Scientist: The target is V-type ATP synthase subunit F from Thermoprotei: MSKAIFIGSDYFSGFFNLLGFSTYAYKGDCNNAIDFIEKNIESVKIVVLSRMIEPACINIIMKRLESQNVNYIIIPELSDIEKENIDEYYDRIIKTLIGM

The starting minibinder is: DPLKIFLAVLAHFFLQAAALVEEPAEELGEEESEEVKSVMRYFKEFAERAQKLVYKRYSDDVIKHIEERAKNFANDLKEIAEENAQ

Folding the sequences together gives this model.
Amino acid sequence: MSKAIFIGSDYFSGFFNLLGFSTYAYKGDCNNAIDFIEKNIESVKIVVLSRMIEPACINIIMKRLESQNVNYIIIPELSDIEKENIDEYYDRIIKTLIGM
Amino acid sequence: DPLKIFLAVLAHFFLQAAALVEEPAEELGEEESEEVKSVMRYFKEFAERAQKLVYKRYSDDVIKHIEERAKNFANDLKEIAEENAQ
């Protein structure tokens, strides 16, 4: 059981593995991502979620983590960093958290 | 403001994460080490821009709250990385 997990692009897996995270490569399979979280829900202290995960899935995961007082953050993907202004990226994240 | 909280947490998280990964990345093969360093560079650039945005746009009270929360994430990250290093 892992104290830290990352769900997102496999490109980031090496980075997070060196930090001590267990990683799950997300391929549009929300139910499998949720299962990965549930397997670790009693041990996990930090969850890092990629922006690539669709909003409906992110919302489900966030609600589960919040109910268990698990710290989490949502990080950009490479395409988000290269193609968008950081302000616009964060504005979309905040609209998801507040307006939904 | 949740946006401001995310900016501060991400900035501190990536700066701390980059520092903790730097030495272990040198133990990897050349190709694997370069991939990890590429990820580190992207997140470091993102963190620096996020910090500028946070301090430019927010009141002292909000910044203080953001920094406190970001320190909590950074402390948890450091603890986990130290346990992983044995």

All structures and binding effects here are computed predictions, not laboratory measurements.

The first step is F6L, at a binder phenylalanine resting on target Leu97. What happens?

Colleague: The score is about level, so the parent sequence stays. Leucine finds no stable partner, suggesting that this contact is dispensable.

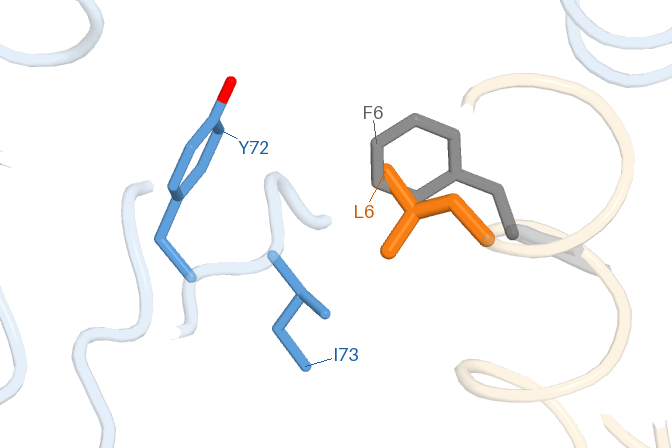
F6L near target Tyr72 and Ile73, with the old binder overlaid on the new pose, the old side chain gray, the new orange and target residues blue. The close-ups each come from a single predicted structure, whose polar contacts are dashed; the discussion ignores those that don't recur across predictions.

Scientist: What about A17I with S38H? The alanine touches target Phe15 and Leu19, and the serine hydrogen-bonds to target Tyr11.

Colleague: The pair is inferior by the score and is dropped. No reliable pose emerges, though crowding by either larger side chain is plausible.

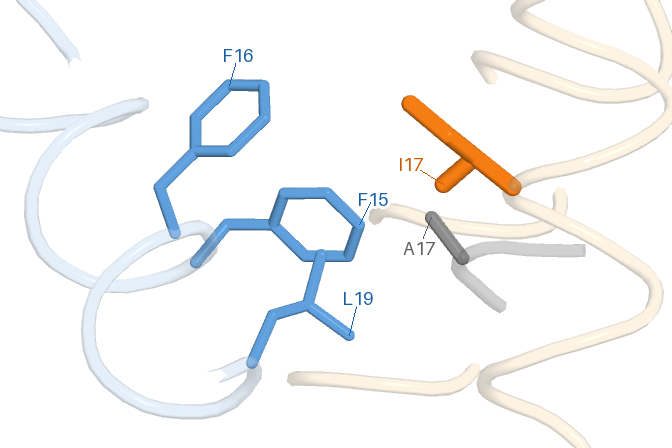
A17I beside target Phe15, Phe16 and Leu19.

Scientist: Next come V39Y and I80Y. The valine meets target Tyr11, Phe12 and Phe15; the isoleucine meets target Lys3, Ala4, Gly20 and Ile46.

Colleague: They are predicted to impair binding, and the binder's placement becomes uncertain. Either ring may be too bulky for its site.

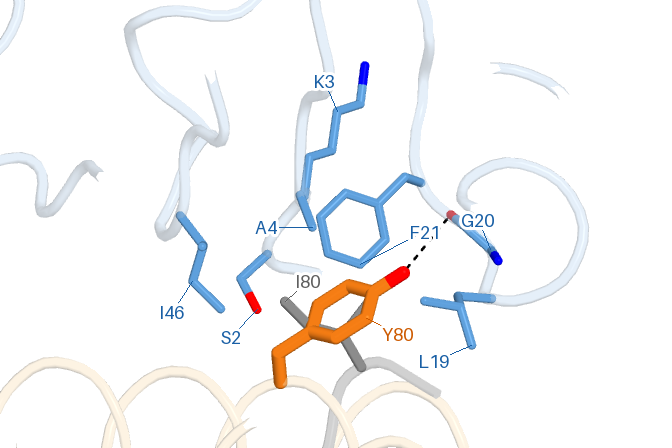
I80Y near target Lys3, Ala4, Gly20 and Ile46.

Scientist: And P24A with F73H? The proline touches target Leu18, while the phenylalanine lies along target Asn71, Tyr72 and Ile73.

Colleague: That is inferior by the score, without a dependable pose. Polar histidine might pack less well, or losing proline might alter the first helix.

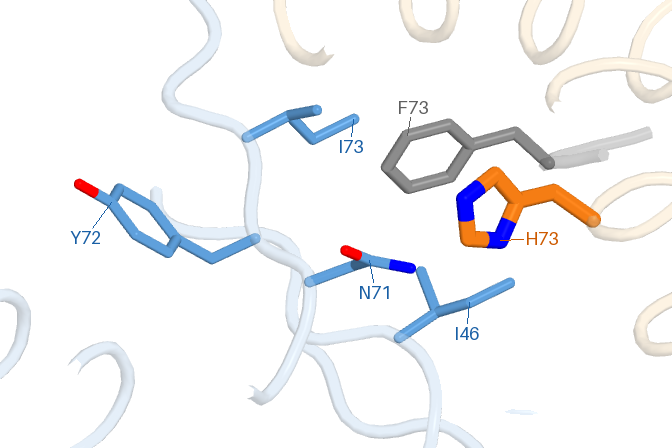
F73H beside target Ile46, Asn71, Tyr72 and Ile73.

Scientist: How do L7R and V39I fare? The leucine has no lasting contact, and the valine sits against target Tyr11, Phe12 and Phe15.

Colleague: Predicted binding hardly changes, so neither is kept. The arginine reaches target Tyr72, and the isoleucine retains valine's partners. Binder Arg57 gains a salt bridge to target Asp91, but packing lost by binder Val36 and Asn84 may offset it.

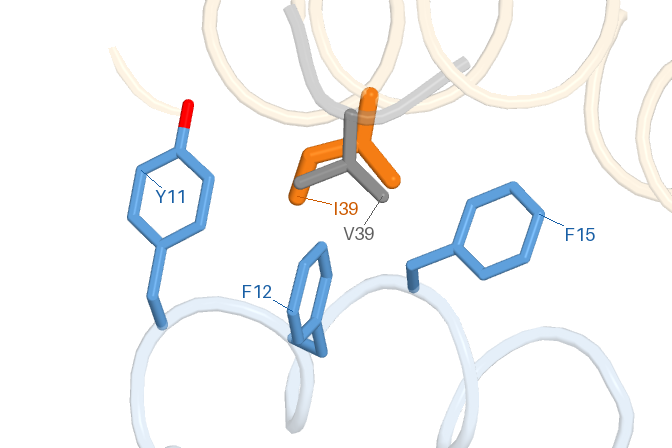
V39I against target Tyr11, Phe12 and Phe15.

Scientist: Take L10R and F14K. The leucine contacts target Ile73, and the phenylalanine covers target Ile75 and Pro76.

Colleague: The model predicts impaired binding and cannot place the binder confidently. Burying charges against this nonpolar strand is probably costly, though the two effects cannot be separated.

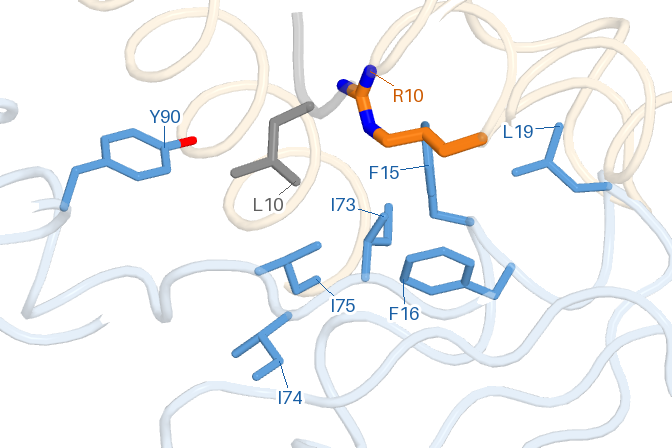
L10R overlaid on the earlier pose, near target Ile73, Ile74 and Ile75.

Scientist: What of V9M with P24V, where the old residues touch target Ile73 and Leu18, respectively?

Colleague: This variant is inferior by the score, with no trustworthy pose. Both pairs removing binder Pro24 lose ground, hinting that it matters, but neither isolates it.

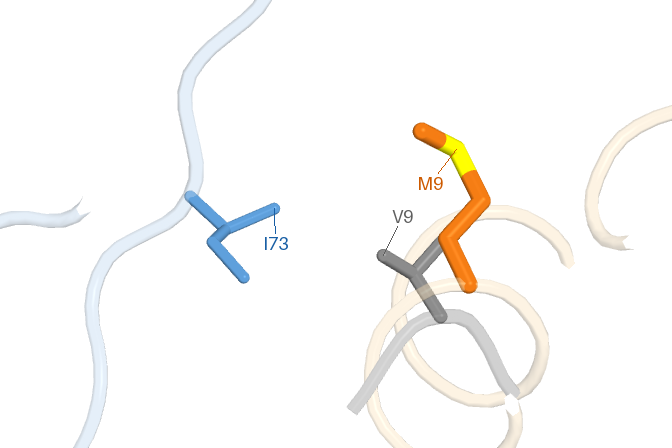
V9M beside target Ile73.

Scientist: The next step is D76H alone, at an aspartate resting against target Ile46.

Colleague: It scores about the same, and the parent sequence stands. Histidine only grazes target Asn71, and binder Asn84 loses its hold on target Leu18 and Leu19. Exchanging these polar side chains apparently adds little packing.

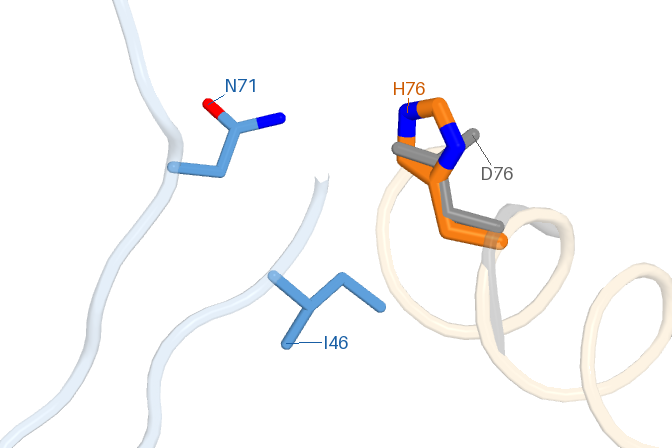
D76H near target Ile46 and Asn71.

Scientist: Consider V39T with F46I. The valine contacts target Tyr11, Phe12 and Phe15, and the phenylalanine contacts target Pro76, Ile81 and Tyr90.

Colleague: Predicted binding is essentially unchanged, and neither carries forward. Threonine keeps the target's two phenylalanines, and isoleucine keeps only its proline. A new hydrogen bond from binder Tyr42 to the backbone of target Glu77 may compensate.

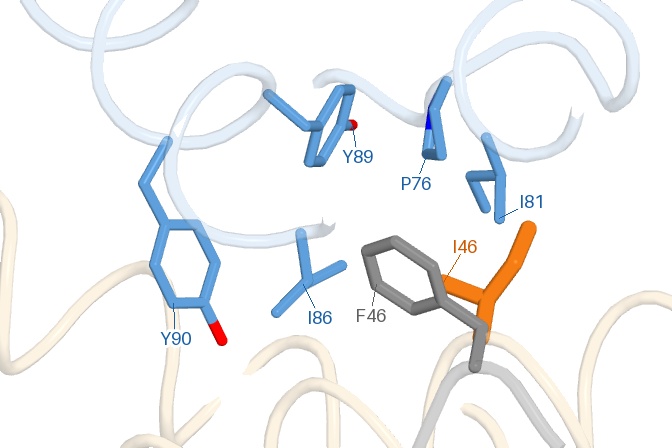
F46I near target Pro76, Ile81 and Tyr90.

Scientist: And L10V, shortening the leucine that touches target Ile73?

Colleague: The score shows a tie, so leucine stays. Valine still reaches that isoleucine, while binder Ala50 and Leu53 pick up target Tyr90. A smaller hydrophobic residue seems adequate here.

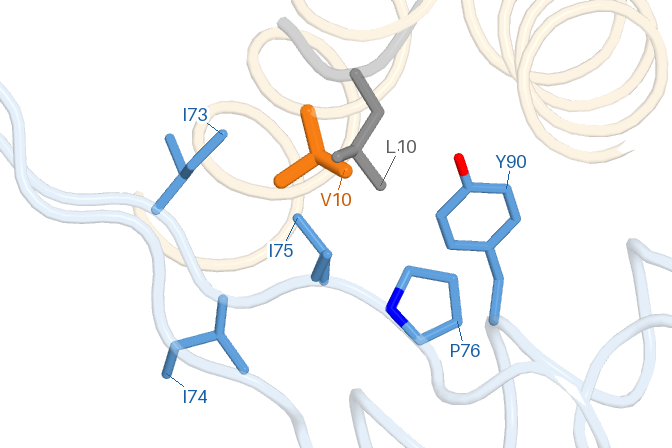
L10V near target Ile73, Ile74 and Ile75.

Scientist: What does F43S do? That ring sits among target Phe12, Phe15 and Ile75.

Colleague: It is predicted to impair binding, and the pose becomes unreliable. Small, polar serine probably leaves a gap in this hydrophobic cluster.

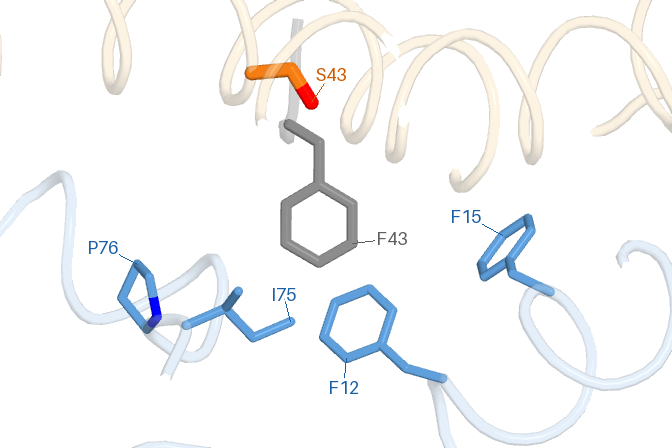
F43S among target Phe12, Phe15 and Ile75.

Scientist: Suppose that same ring gets F43L, together with A50K at an alanine lacking steady target contact.

Colleague: The combination is inferior by the score and yields no convincing pose. Leucine may not substitute for an aromatic ring, although the lysine could also be responsible.

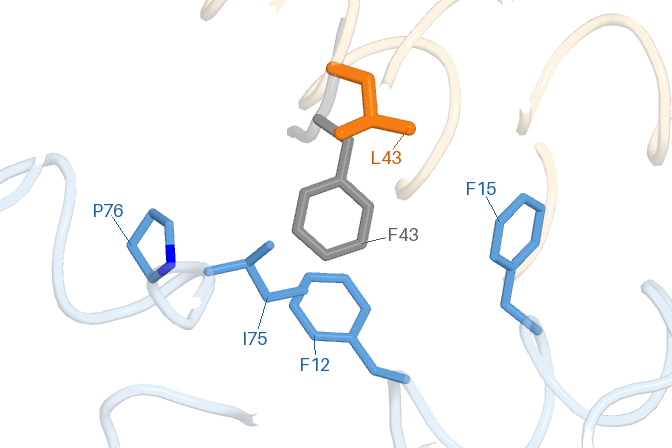
F43L among target Phe12, Phe15 and Ile75.

Scientist: How about E83Y, where glutamate forms a salt bridge with target Lys3?

Colleague: The prediction is about even, so the parent sequence remains. Tyrosine lies against that lysine, perhaps making up for the lost charge pair. Binder Asn84 shifts its backbone hydrogen bond from target Leu18 to Gly20.

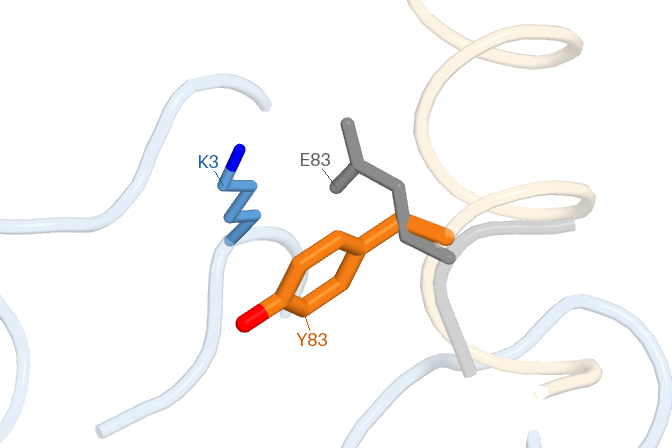
E83Y beside target Lys3.

Scientist: Next are A25L and F73Y. The alanine just brushes target Leu18, and the phenylalanine contacts target Asn71, Tyr72 and Ile73.

Colleague: Together they are far superior by the score, and this becomes the parent sequence. The leucine packs against target Leu18. The tyrosine preserves the ring's contacts and adds a hydrogen bond to the backbone of target Tyr72. Either could explain the gain, which comes although binder Ile80 loses target Ile46.

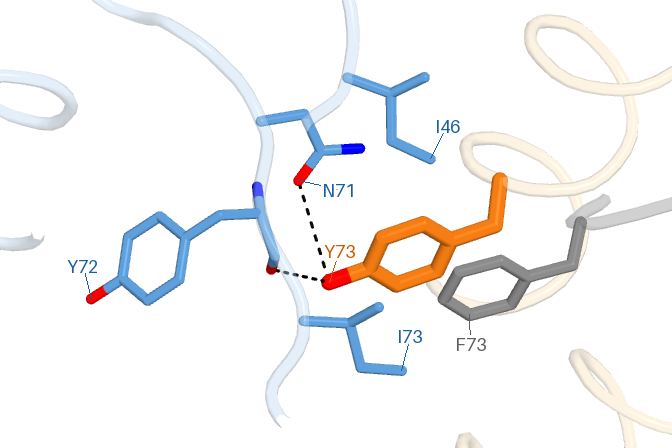
F73Y beside target Ile46, Asn71, Tyr72 and Ile73.

Scientist: On that background, what about A17E and E83H? The alanine touches target Phe15, and the glutamate pairs with target Lys3.

Colleague: They are predicted to impair binding severely, leaving no credible pose. Since tyrosine is tolerated at binder position 83, I suspect the new charge against target Phe15, but the pair cannot establish that.

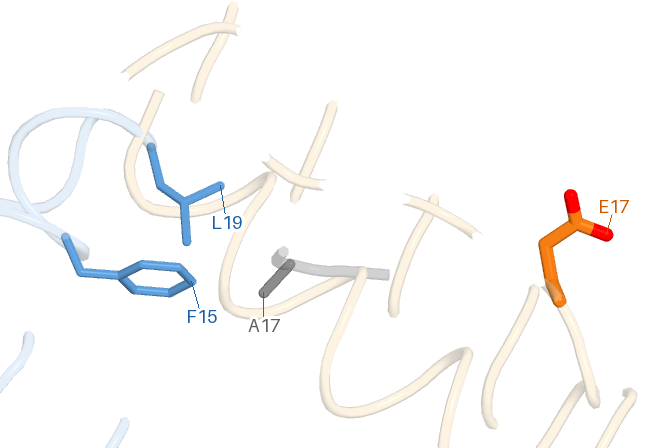
A17E overlaid on the earlier pose, near target Phe15 and Leu19.

Scientist: Then Y42F with N84H? The tyrosine touches target Phe12 and Leu78. The asparagine hydrogen-bonds to the backbone of target Leu18 and contacts its Leu19 and Gly20.

Colleague: The result is inferior by the score and is set aside. Phenylalanine spreads onto target Pro76, Glu77 and Ile81, while histidine bonds to the backbone of target Asn17 instead and loses Leu19. Binder Leu25 also leaves target Leu18, and binder Tyr73 stops packing on target Tyr72. Those losses may outweigh the added contacts.

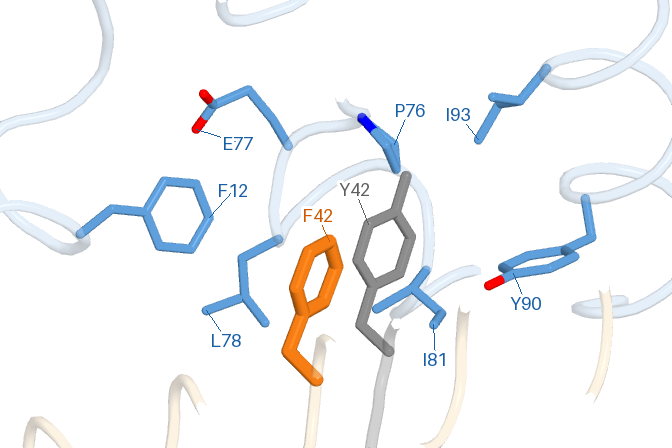
Y42F near target Phe12, Pro76, Glu77, Leu78 and Ile81.

Scientist: And D76I? In the current parent sequence, the aspartate only skims target Lys45, Ile46 and Asn71.

Colleague: It is predicted to improve binding and is kept. Isoleucine packs against target Ile46 and Asn71, though binder Tyr73 gives up the latter. A branched hydrocarbon probably covers target Ile46 better than aspartate does, or than histidine does in the earlier background.

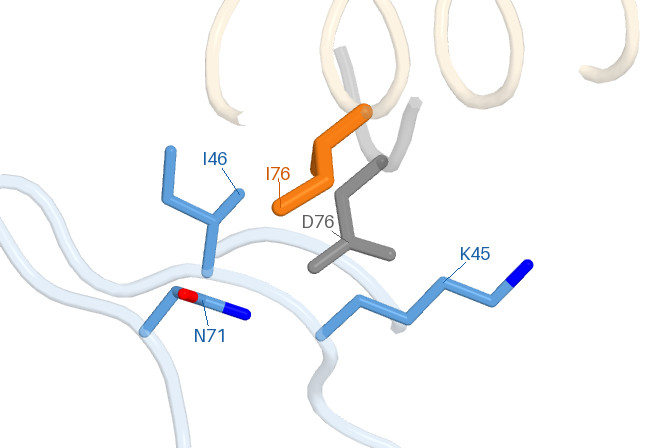
D76I beside target Lys45, Ile46 and Asn71.

Scientist: Which design is best overall?

Colleague: The one carrying A25L, F73Y and D76I, which is far superior to the start by the score and has a confidently predicted interface: DPLKIFLAVLAHFFLQAAALVEEPLEELGEEESEEVKSVMRYFKEFAERAQKLVYKRYSDDVIKHIEERAKNYANILKEIAEENAQ

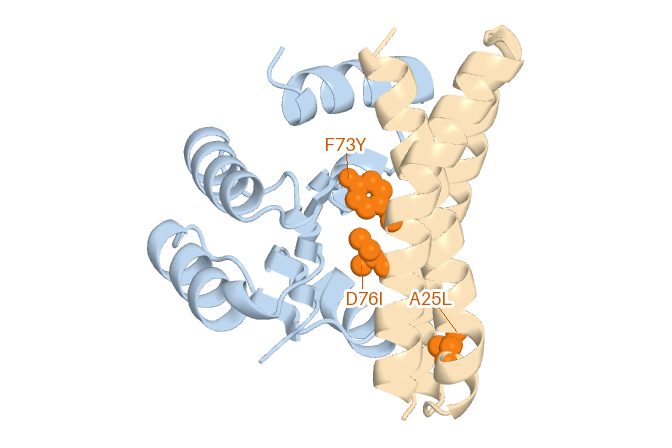
The final complex, with the target pale blue, the binder pale orange and side chains differing from the start as orange spheres.

Scientist: So what does this target want from a binder?

Colleague: The predictions favor broad hydrophobic coverage. Binder Phe43 supplies an aromatic ring against target Phe12 and Phe15, flanked by compact residues at binder positions 17 and 39. Binder Leu10 and Phe14 cover the strand around target Ile73 and Ile75, with valine also tolerated at position 10.

They also favor binder Ile76 against target Ile46 and, as a pair, binder Leu25 on target Leu18 with binder Tyr73 bonding to the backbone of target Tyr72. At the rim, binder Glu83 and Asn84 provide polar contacts, though the salt bridge appears replaceable.

The clearest thing to avoid is a small polar residue at binder position 43. On the weaker evidence of paired replacements, the predictions also discourage charges at binder positions 10, 14 and 17, bulky rings at 39 and 80, and removing Pro24.